Student: A tryptophan sits on a helix in the site we are studying, on a bacterial ASCH domain-containing protein.

The target sequence is: MKRTTFWGRDENDERLVEQIMEGKKTATCTPKCWYDALPAEATEVGEMIEVFSKKGKYMCTIEITKKYELPFGQIDDETVRGENCSSYEDFRKDHIFAWEDDLKKDGVELNDHTMIVVEHFRLIK

The starting minibinder, 63 residues long, is: MPPSEIRPEDVRTFDDAQRVARLYFRAVVRGDREAAEALRRLLEDARRRGLSVTLGMQFDPNQ

Folding the sequences together gives this model.
């Protein structure tokens, strides 16, 4: 069973995991260029994943329910809601903040055509 | 630190694995095959020790 953490500003920031446990976050997104670079961490629909805090505490288990790819400019409403964003514009703002500089350092422009891997999941326990 | 200087014992936490993954993504996208291979091996070793890379890199909108 795969084990993972979620992004945070520091080792104490587990707000994304808290959103998952509260049922507010049911999706995650990854730029396709990063996702394809690490095939050993690629998920399958139906796969169970144990979620840990960055300090190594077990927090919850999720199951991947759906996976597909979309351009950044065409992210669907289900994904926006699953990311716990109030709007597509807030989704864009958050992901530009999170990704743009790192993609640029990698030689990739973040724009409306940038391909995104979308993974939906549900809380198991 | 150059990718060839990172040792398995330097990758001790999930944060360490994420930082190595960022370097790995850069090496892959830029076509730096030697650096990518070295970093891939570090990530494989970390995964065997239970330090998988985070599925998503999203900033929380409640910040």
């Amino acid at each position: 069973m795969k084990r993972t953490t979620f992004w945070g500003r520091d080792e104490n920031d587990e707000r994304l995991v808290e959103q998952i446990m509260e049922g507010k976050k049911t999706a995650t997104c990854t730029p396709k260029c990063w996702y394809d670079a690490l095939p050993a961490e690629a998920t399958e629909v139906g796969e169970m994943i144990e979620v840990f805090s960055k300090k190594g505490k077990y927090m919850c288990t999720i199951e991947i329910t759906k996976k597909y790819e979309l351009p950044f400019g065409q992210i669907d409403d289900e994904t926006v809601r699953g990311e716990n964003c109030s709007s597509y514009e807030d989704f864009r703002k958050d992901h530009i903040f999170a990704w743009e500089d790192d993609l640029k350092k990698d030689g990739v422009e973040l724009n409306d055509h940038t391909m995104i891997v979308v993974e939906h999941f549900r809380l198991i326990k | 630190m150059p990718p060839s200087e990172i040792r398995p014992e330097d990758v001790r936490t999930f944060d360490d694995a994420q930082r190595v993954a960022r370097l790995y993504f850069r090496a892959v996208v830029r076509g730096d095959r030697e650096a990518a291979e070295a970093l891939r091996r570090l990530l494989e070793d970390a995964r065997r020790r239970g330090l998988s890379v985070t599925l998503g890199m999203q900033f929380d909108p409640n910040q």

How are changes to the binder judged?

Tutor: Every structure and effect on binding here comes from computation, not experiment. Each round makes one change to the incumbent, the best design so far, and is compared with it.

Student: Does Thr54 to Ile damage the interface?

Tutor: No, it is predicted to benefit binding, and it joins the incumbent. In the binder's loop, threonine only grazes target Thr4, while isoleucine rests against Lys2, Thr4 and Ile49. A larger nonpolar side chain probably fills that patch better.

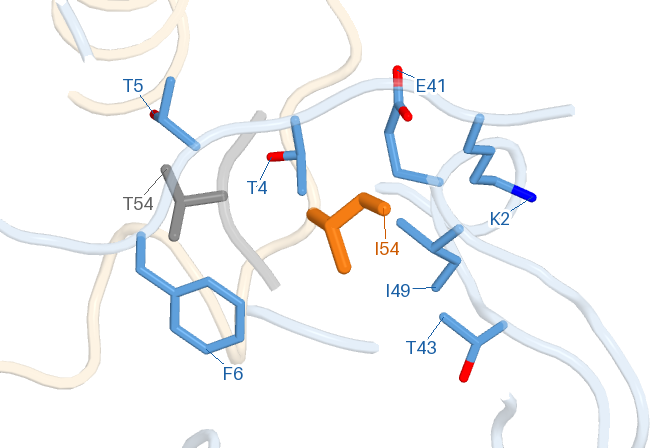
Thr54 to Ile, with the old side chain gray, the new one orange, and target residues including Lys2, Thr4 and Ile49 blue. Throughout, dashed lines are the polar contacts of just the one model drawn; the description keeps to bonds found in a majority of the models.

Student: Consider Phe14 to Glu. Does it raise, lower or preserve binding?

Tutor: It lowers predicted binding sharply. On the binder's first helix, the ring lies against target Arg3, Thr4 and Thr5. The variant has no reliable modelled placement, so the ring may be an anchor.

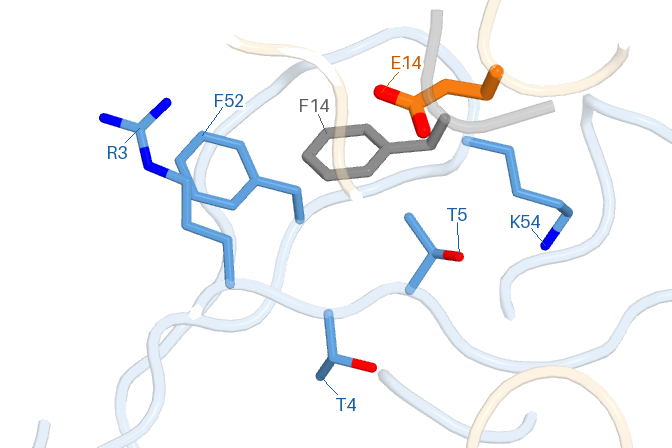
Phe14 to Glu, beside target Arg3, Thr4, Thr5 and Phe52.

Student: What's the effect of Arg47 to Glu?

Tutor: Negative, as computed. From the second helix, arginine touches target Ala40 and forms a salt bridge with Glu41. Glutamate puts like charges together instead, and losing the long, positive side chain is a plausible cost.

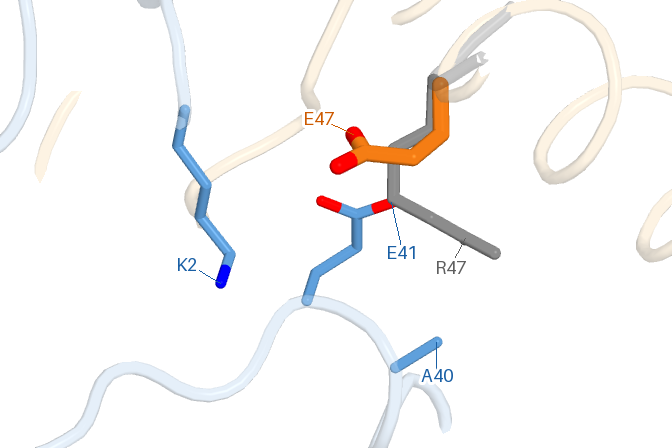
Arg47 to Glu, beside target Ala40 and Glu41.

Student: Would Val53 to Lys harm the interface?

Tutor: Yes, binding is expected to suffer greatly. This loop valine's backbone hydrogen-bonds to target Glu41. Lysine might seem a natural partner for that acid, but no dependable complex emerges to explain the loss.

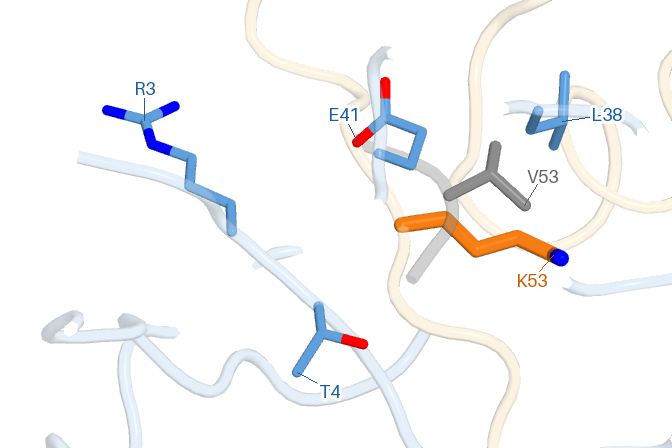
Val53 to Lys, near target Leu38 and Glu41.

Student: Take Leu55 to Pro. Does binding rise, fall or hold?

Tutor: Predicted binding rises greatly, and proline is carried forward. Both residues nestle against target Thr30, Trp34, Tyr35 and Leu38, while binder Ser52 gains hydrogen bonds to target Thr4 and Glu41. Proline restricts the backbone and may hold the loop in a shape that fits.

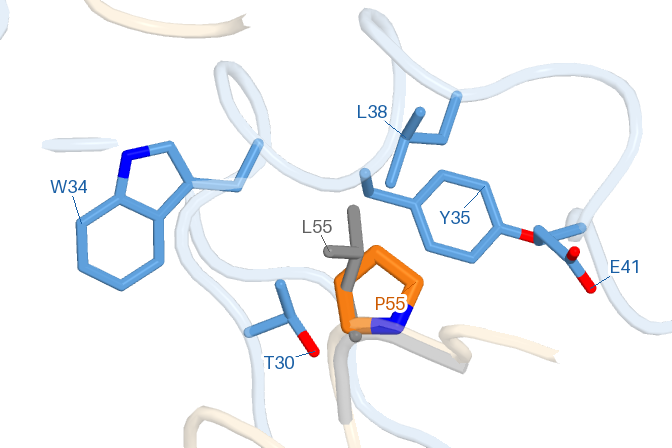
Leu55 to Pro, among target Thr30, Trp34, Tyr35 and Leu38.

Student: What's the effect of Phe59 to Arg?

Tutor: Strongly negative, in the prediction. Both loop residues touch target Trp34 and make a backbone hydrogen bond to Trp99. Arginine adds a salt bridge with target Asp102, but binder Pro55 and Met57 lose packing. The aromatic ring may seat the loop better.

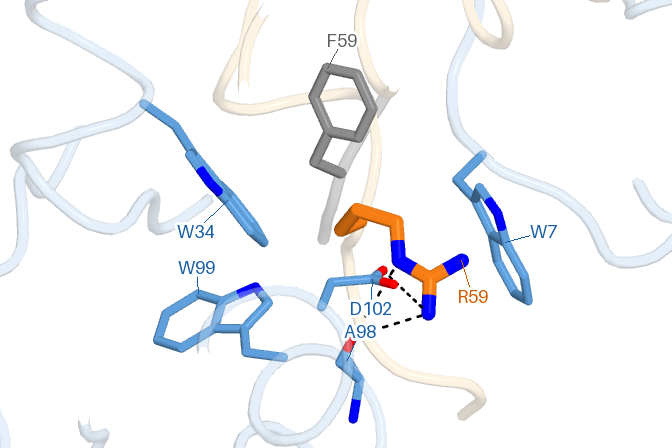
Phe59 to Arg, near target Trp34, Trp99 and Asp102.

Student: Can you tell me whether Gly56 to Asn damages the interface?

Tutor: Yes, modelled binding suffers badly. Asparagine keeps glycine's backbone hydrogen bond to target Thr28 and adds bonds to Thr30 and Glu119. However, binder Phe14 and Ser52 lose contacts with target Arg3, suggesting that making room for a side chain displaces the binder.

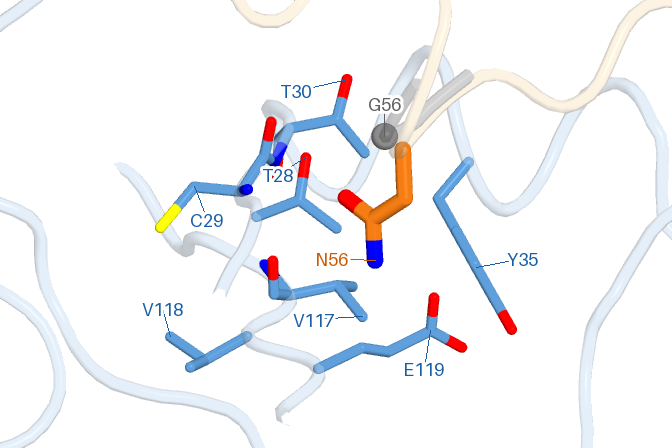
Gly56 to Asn, beside target Thr28, Thr30 and Glu119.

Student: Consider Ile54 to Glu. Does it raise, lower or preserve binding?

Tutor: It lowers computed binding. Glutamate forms a salt bridge with target Lys2, but gives up isoleucine's packing on Thr4 and Ile49 and approaches the acidic Glu41 and Glu119. The patch seems to prefer a nonpolar partner.

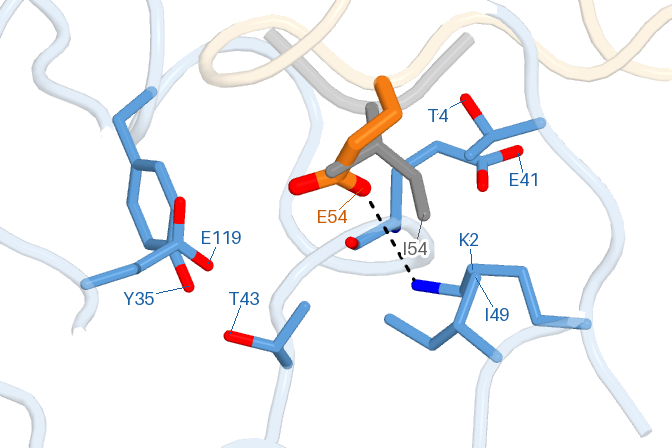
Ile54 to Glu, among target Lys2, Glu41, Ile49 and Glu119.

Student: What does Phe14 to Glu do on the present incumbent?

Tutor: Its predicted effect is strongly negative. The ring now reaches target Phe52 as well as Arg3, Thr4 and Thr5, and glutamate again leaves the binder's placement uncertain. That supports the idea of an anchor.

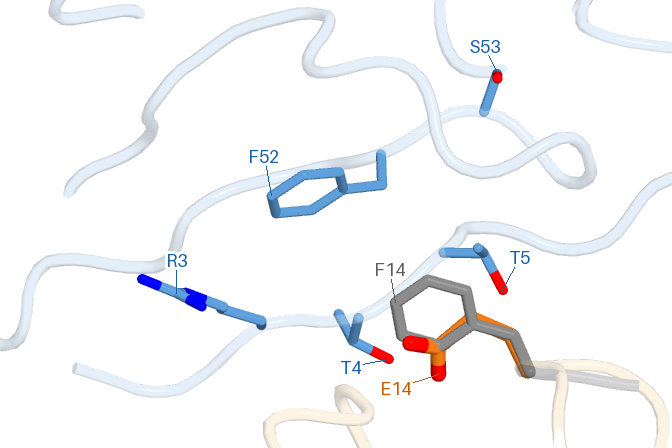
Phe14 to Glu, laid onto the earlier design's pose, near target Arg3, Thr5 and Phe52.

Student: Does Gln58 to Phe hurt the interface?

Tutor: No, binding is expected to hold about level, and the incumbent stays. This loop position trades hydrogen bonds with target Thr4 and Thr5 for packing against Thr5, while binder Met57 loses contacts. Gains and losses may cancel.

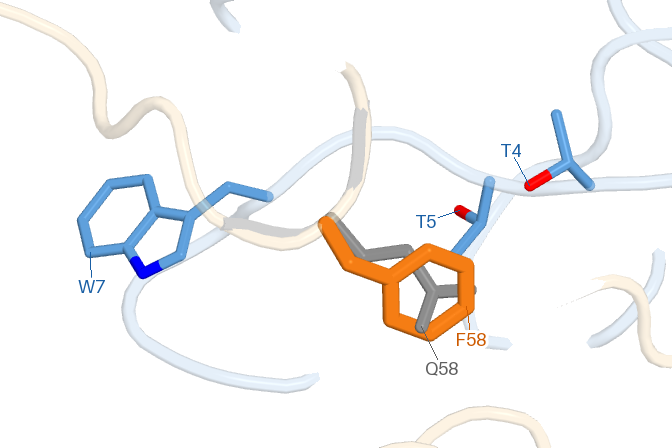
Gln58 to Phe, beside target Thr4, Thr5 and Trp7.

Student: Take Arg47 to Val. Does binding rise, fall or hold?

Tutor: It falls steeply in the model. Valine still touches target Glu41 but no longer Ala40, and binder Ser52 loses its backbone hydrogen bonds to target Arg3 and Thr4. Arginine's reach or charge may help position the neighboring loop.

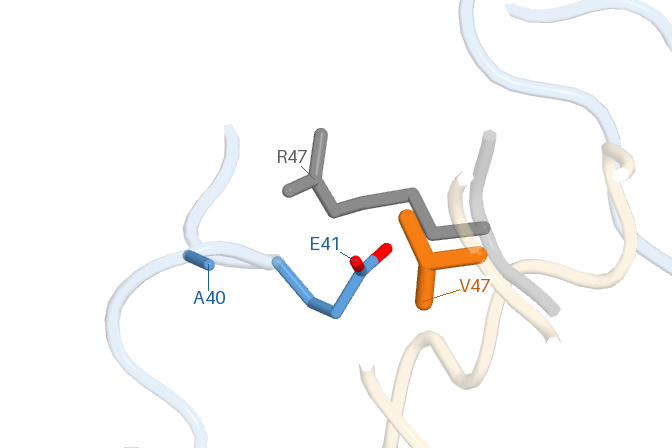
Arg47 to Val, beside target Ala40 and Glu41.

Student: What's the effect of Asp60 to Met?

Tutor: Negative, by prediction. The loop aspartate hydrogen-bonds to target Thr28, His95 and the backbone of Cys29, whereas methionine lies against Trp7 and Leu16. Those polar bonds appear worth more, even with the target's acidic Glu83 nearby.

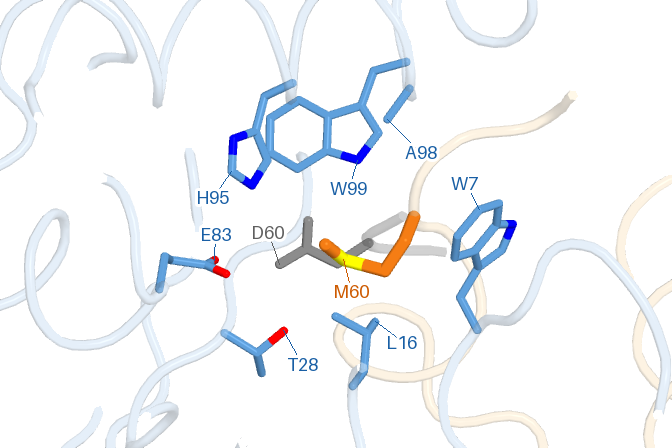
Asp60 to Met, among target Trp7, Leu16, Thr28 and His95.

Student: Would Gln58 to Met damage the interface?

Tutor: No, it is predicted to help binding, and it enters the incumbent. Glutamine's hydrogen bonds to target Thr4 and Thr5 give way to packing on Thr5, and the binder's first helix gains contacts with target Cys33, Ala37 and Asp106. Phenylalanine touches Thr5 too, so that contact alone cannot explain the gain. Methionine's flexibility may matter.

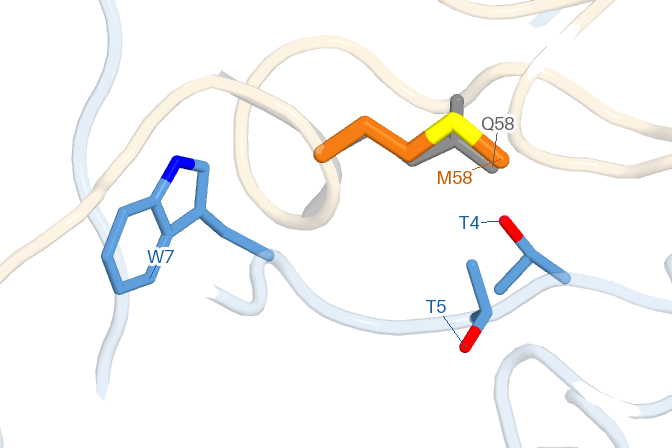
Gln58 to Met, beside target Thr4, Thr5 and Trp7.

Student: Consider Asp15 to Glu. Does it raise, lower or preserve binding?

Tutor: It lowers expected binding. On the first helix, aspartate forms a salt bridge with target Lys54. Glutamate merely touches that lysine and comes near target Glu11, so its extra length probably misplaces the charge.

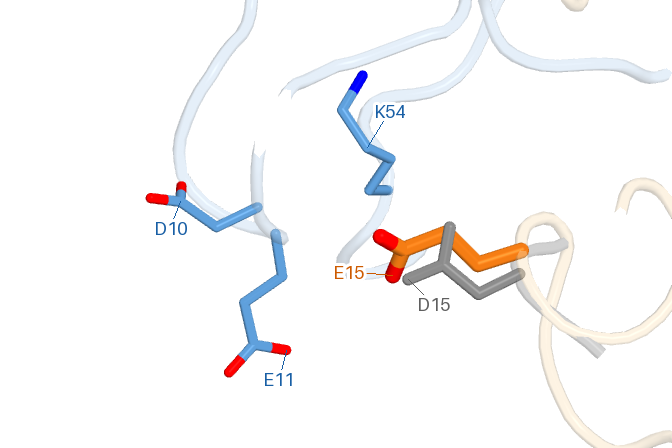
Asp15 to Glu, near target Glu11 and Lys54.

Student: What's the effect of Tyr24 to Glu?

Tutor: Strongly negative, as modelled. This first-helix tyrosine covers target Ala37 and Leu38 and hydrogen-bonds to the Ala37 backbone. Glutamate keeps only the Leu38 contact, and a charge presumably suits this nonpolar surface poorly.

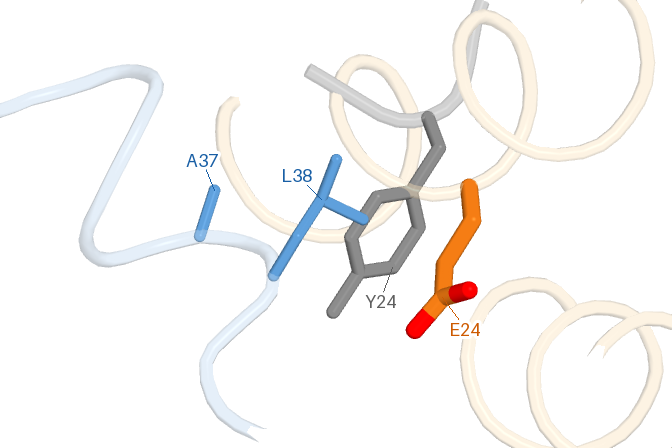
Tyr24 to Glu, beside target Ala37 and Leu38.

Student: Does Arg30 to Ile harm the interface?

Tutor: Yes, predicted binding suffers. Arginine reaches from the first helix to touch target Asp106 and hydrogen-bond to the Lys105 backbone. Isoleucine makes no lasting contact, probably because it is shorter and its side chain cannot donate a hydrogen bond.

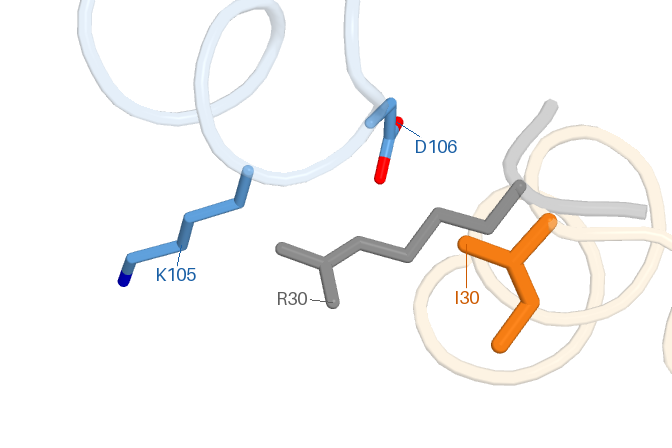
Arg30 to Ile, near target Lys105 and Asp106.

Student: Take Arg47 to Leu. Does binding rise, fall or hold?

Tutor: Computed binding falls sharply. Leucine touches target Ala40 and Glu41 just as arginine does, though binder Ser52 loses its hydrogen bond to Glu41. Positive charge may matter here, but this incumbent shows no Arg47 salt bridge, so the contacts leave the size of the loss unexplained.

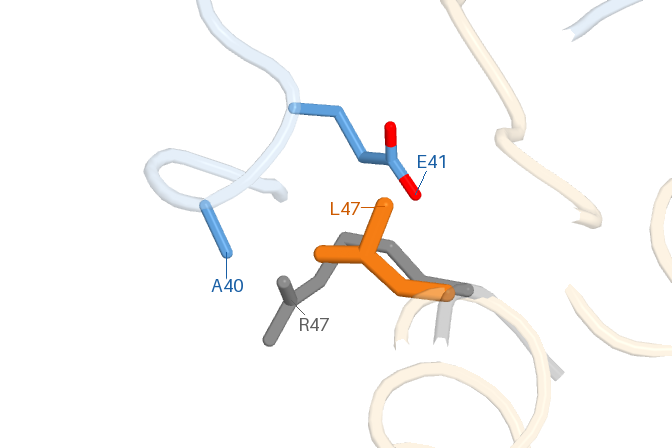
Arg47 to Leu, beside target Ala40 and Glu41.

Student: What's the effect of Val29 to Ala?

Tutor: Neutral, as predicted, so valine stays. This first-helix position keeps its contact with target Asp106 and loses the one with Cys33, which apparently contributes little.

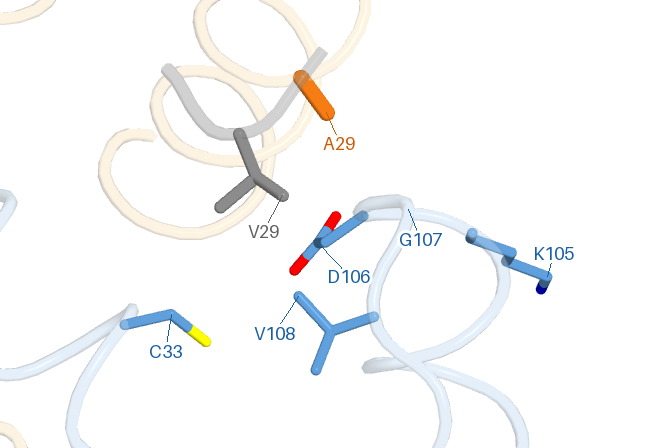
Val29 to Ala, near target Cys33 and Asp106.

Student: Which design comes out best overall?

Tutor: The one combining Thr54 to Ile, Leu55 to Pro and Gln58 to Met. Its predicted binding is far better than the start's, and its interface is modelled with confidence.

Its sequence is: MPPSEIRPEDVRTFDDAQRVARLYFRAVVRGDREAAEALRRLLEDARRRGLSVIPGMMFDPNQ

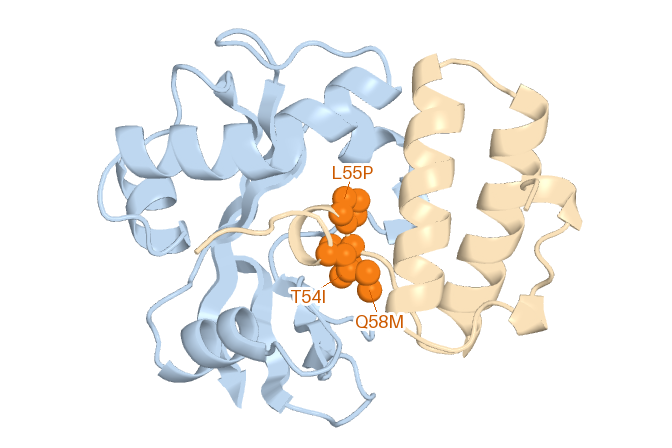
The whole final complex, with the target pale blue, the binder pale orange, and the side chains that differ from the start as orange spheres.

Student: So what does this target want from a binder?

Tutor: The predictions favor a closely fitted, largely nonpolar loop: Ile54 against target Thr4 and Ile49, rigid Pro55 and aromatic Phe59 against target Trp34, and flexible Met58 against target Thr5. That loop also does best keeping Val53, the tiny Gly56 and the hydrogen-bonding Asp60.

On the binder's helices, they favor aromatic rings at 14 and 24, a short acid at 15 facing target Lys54, and arginines at 30 and 47 near target Asp106 and Glu41, respectively. Position 29 tolerates a smaller side chain.

They argue against putting charges at binder positions 14, 24, 53, 54 or 59, or trading the polar residues at 30, 47 and 60 for nonpolar ones. Even a new salt bridge or hydrogen bond can accompany weaker predicted binding when the surrounding fit is lost.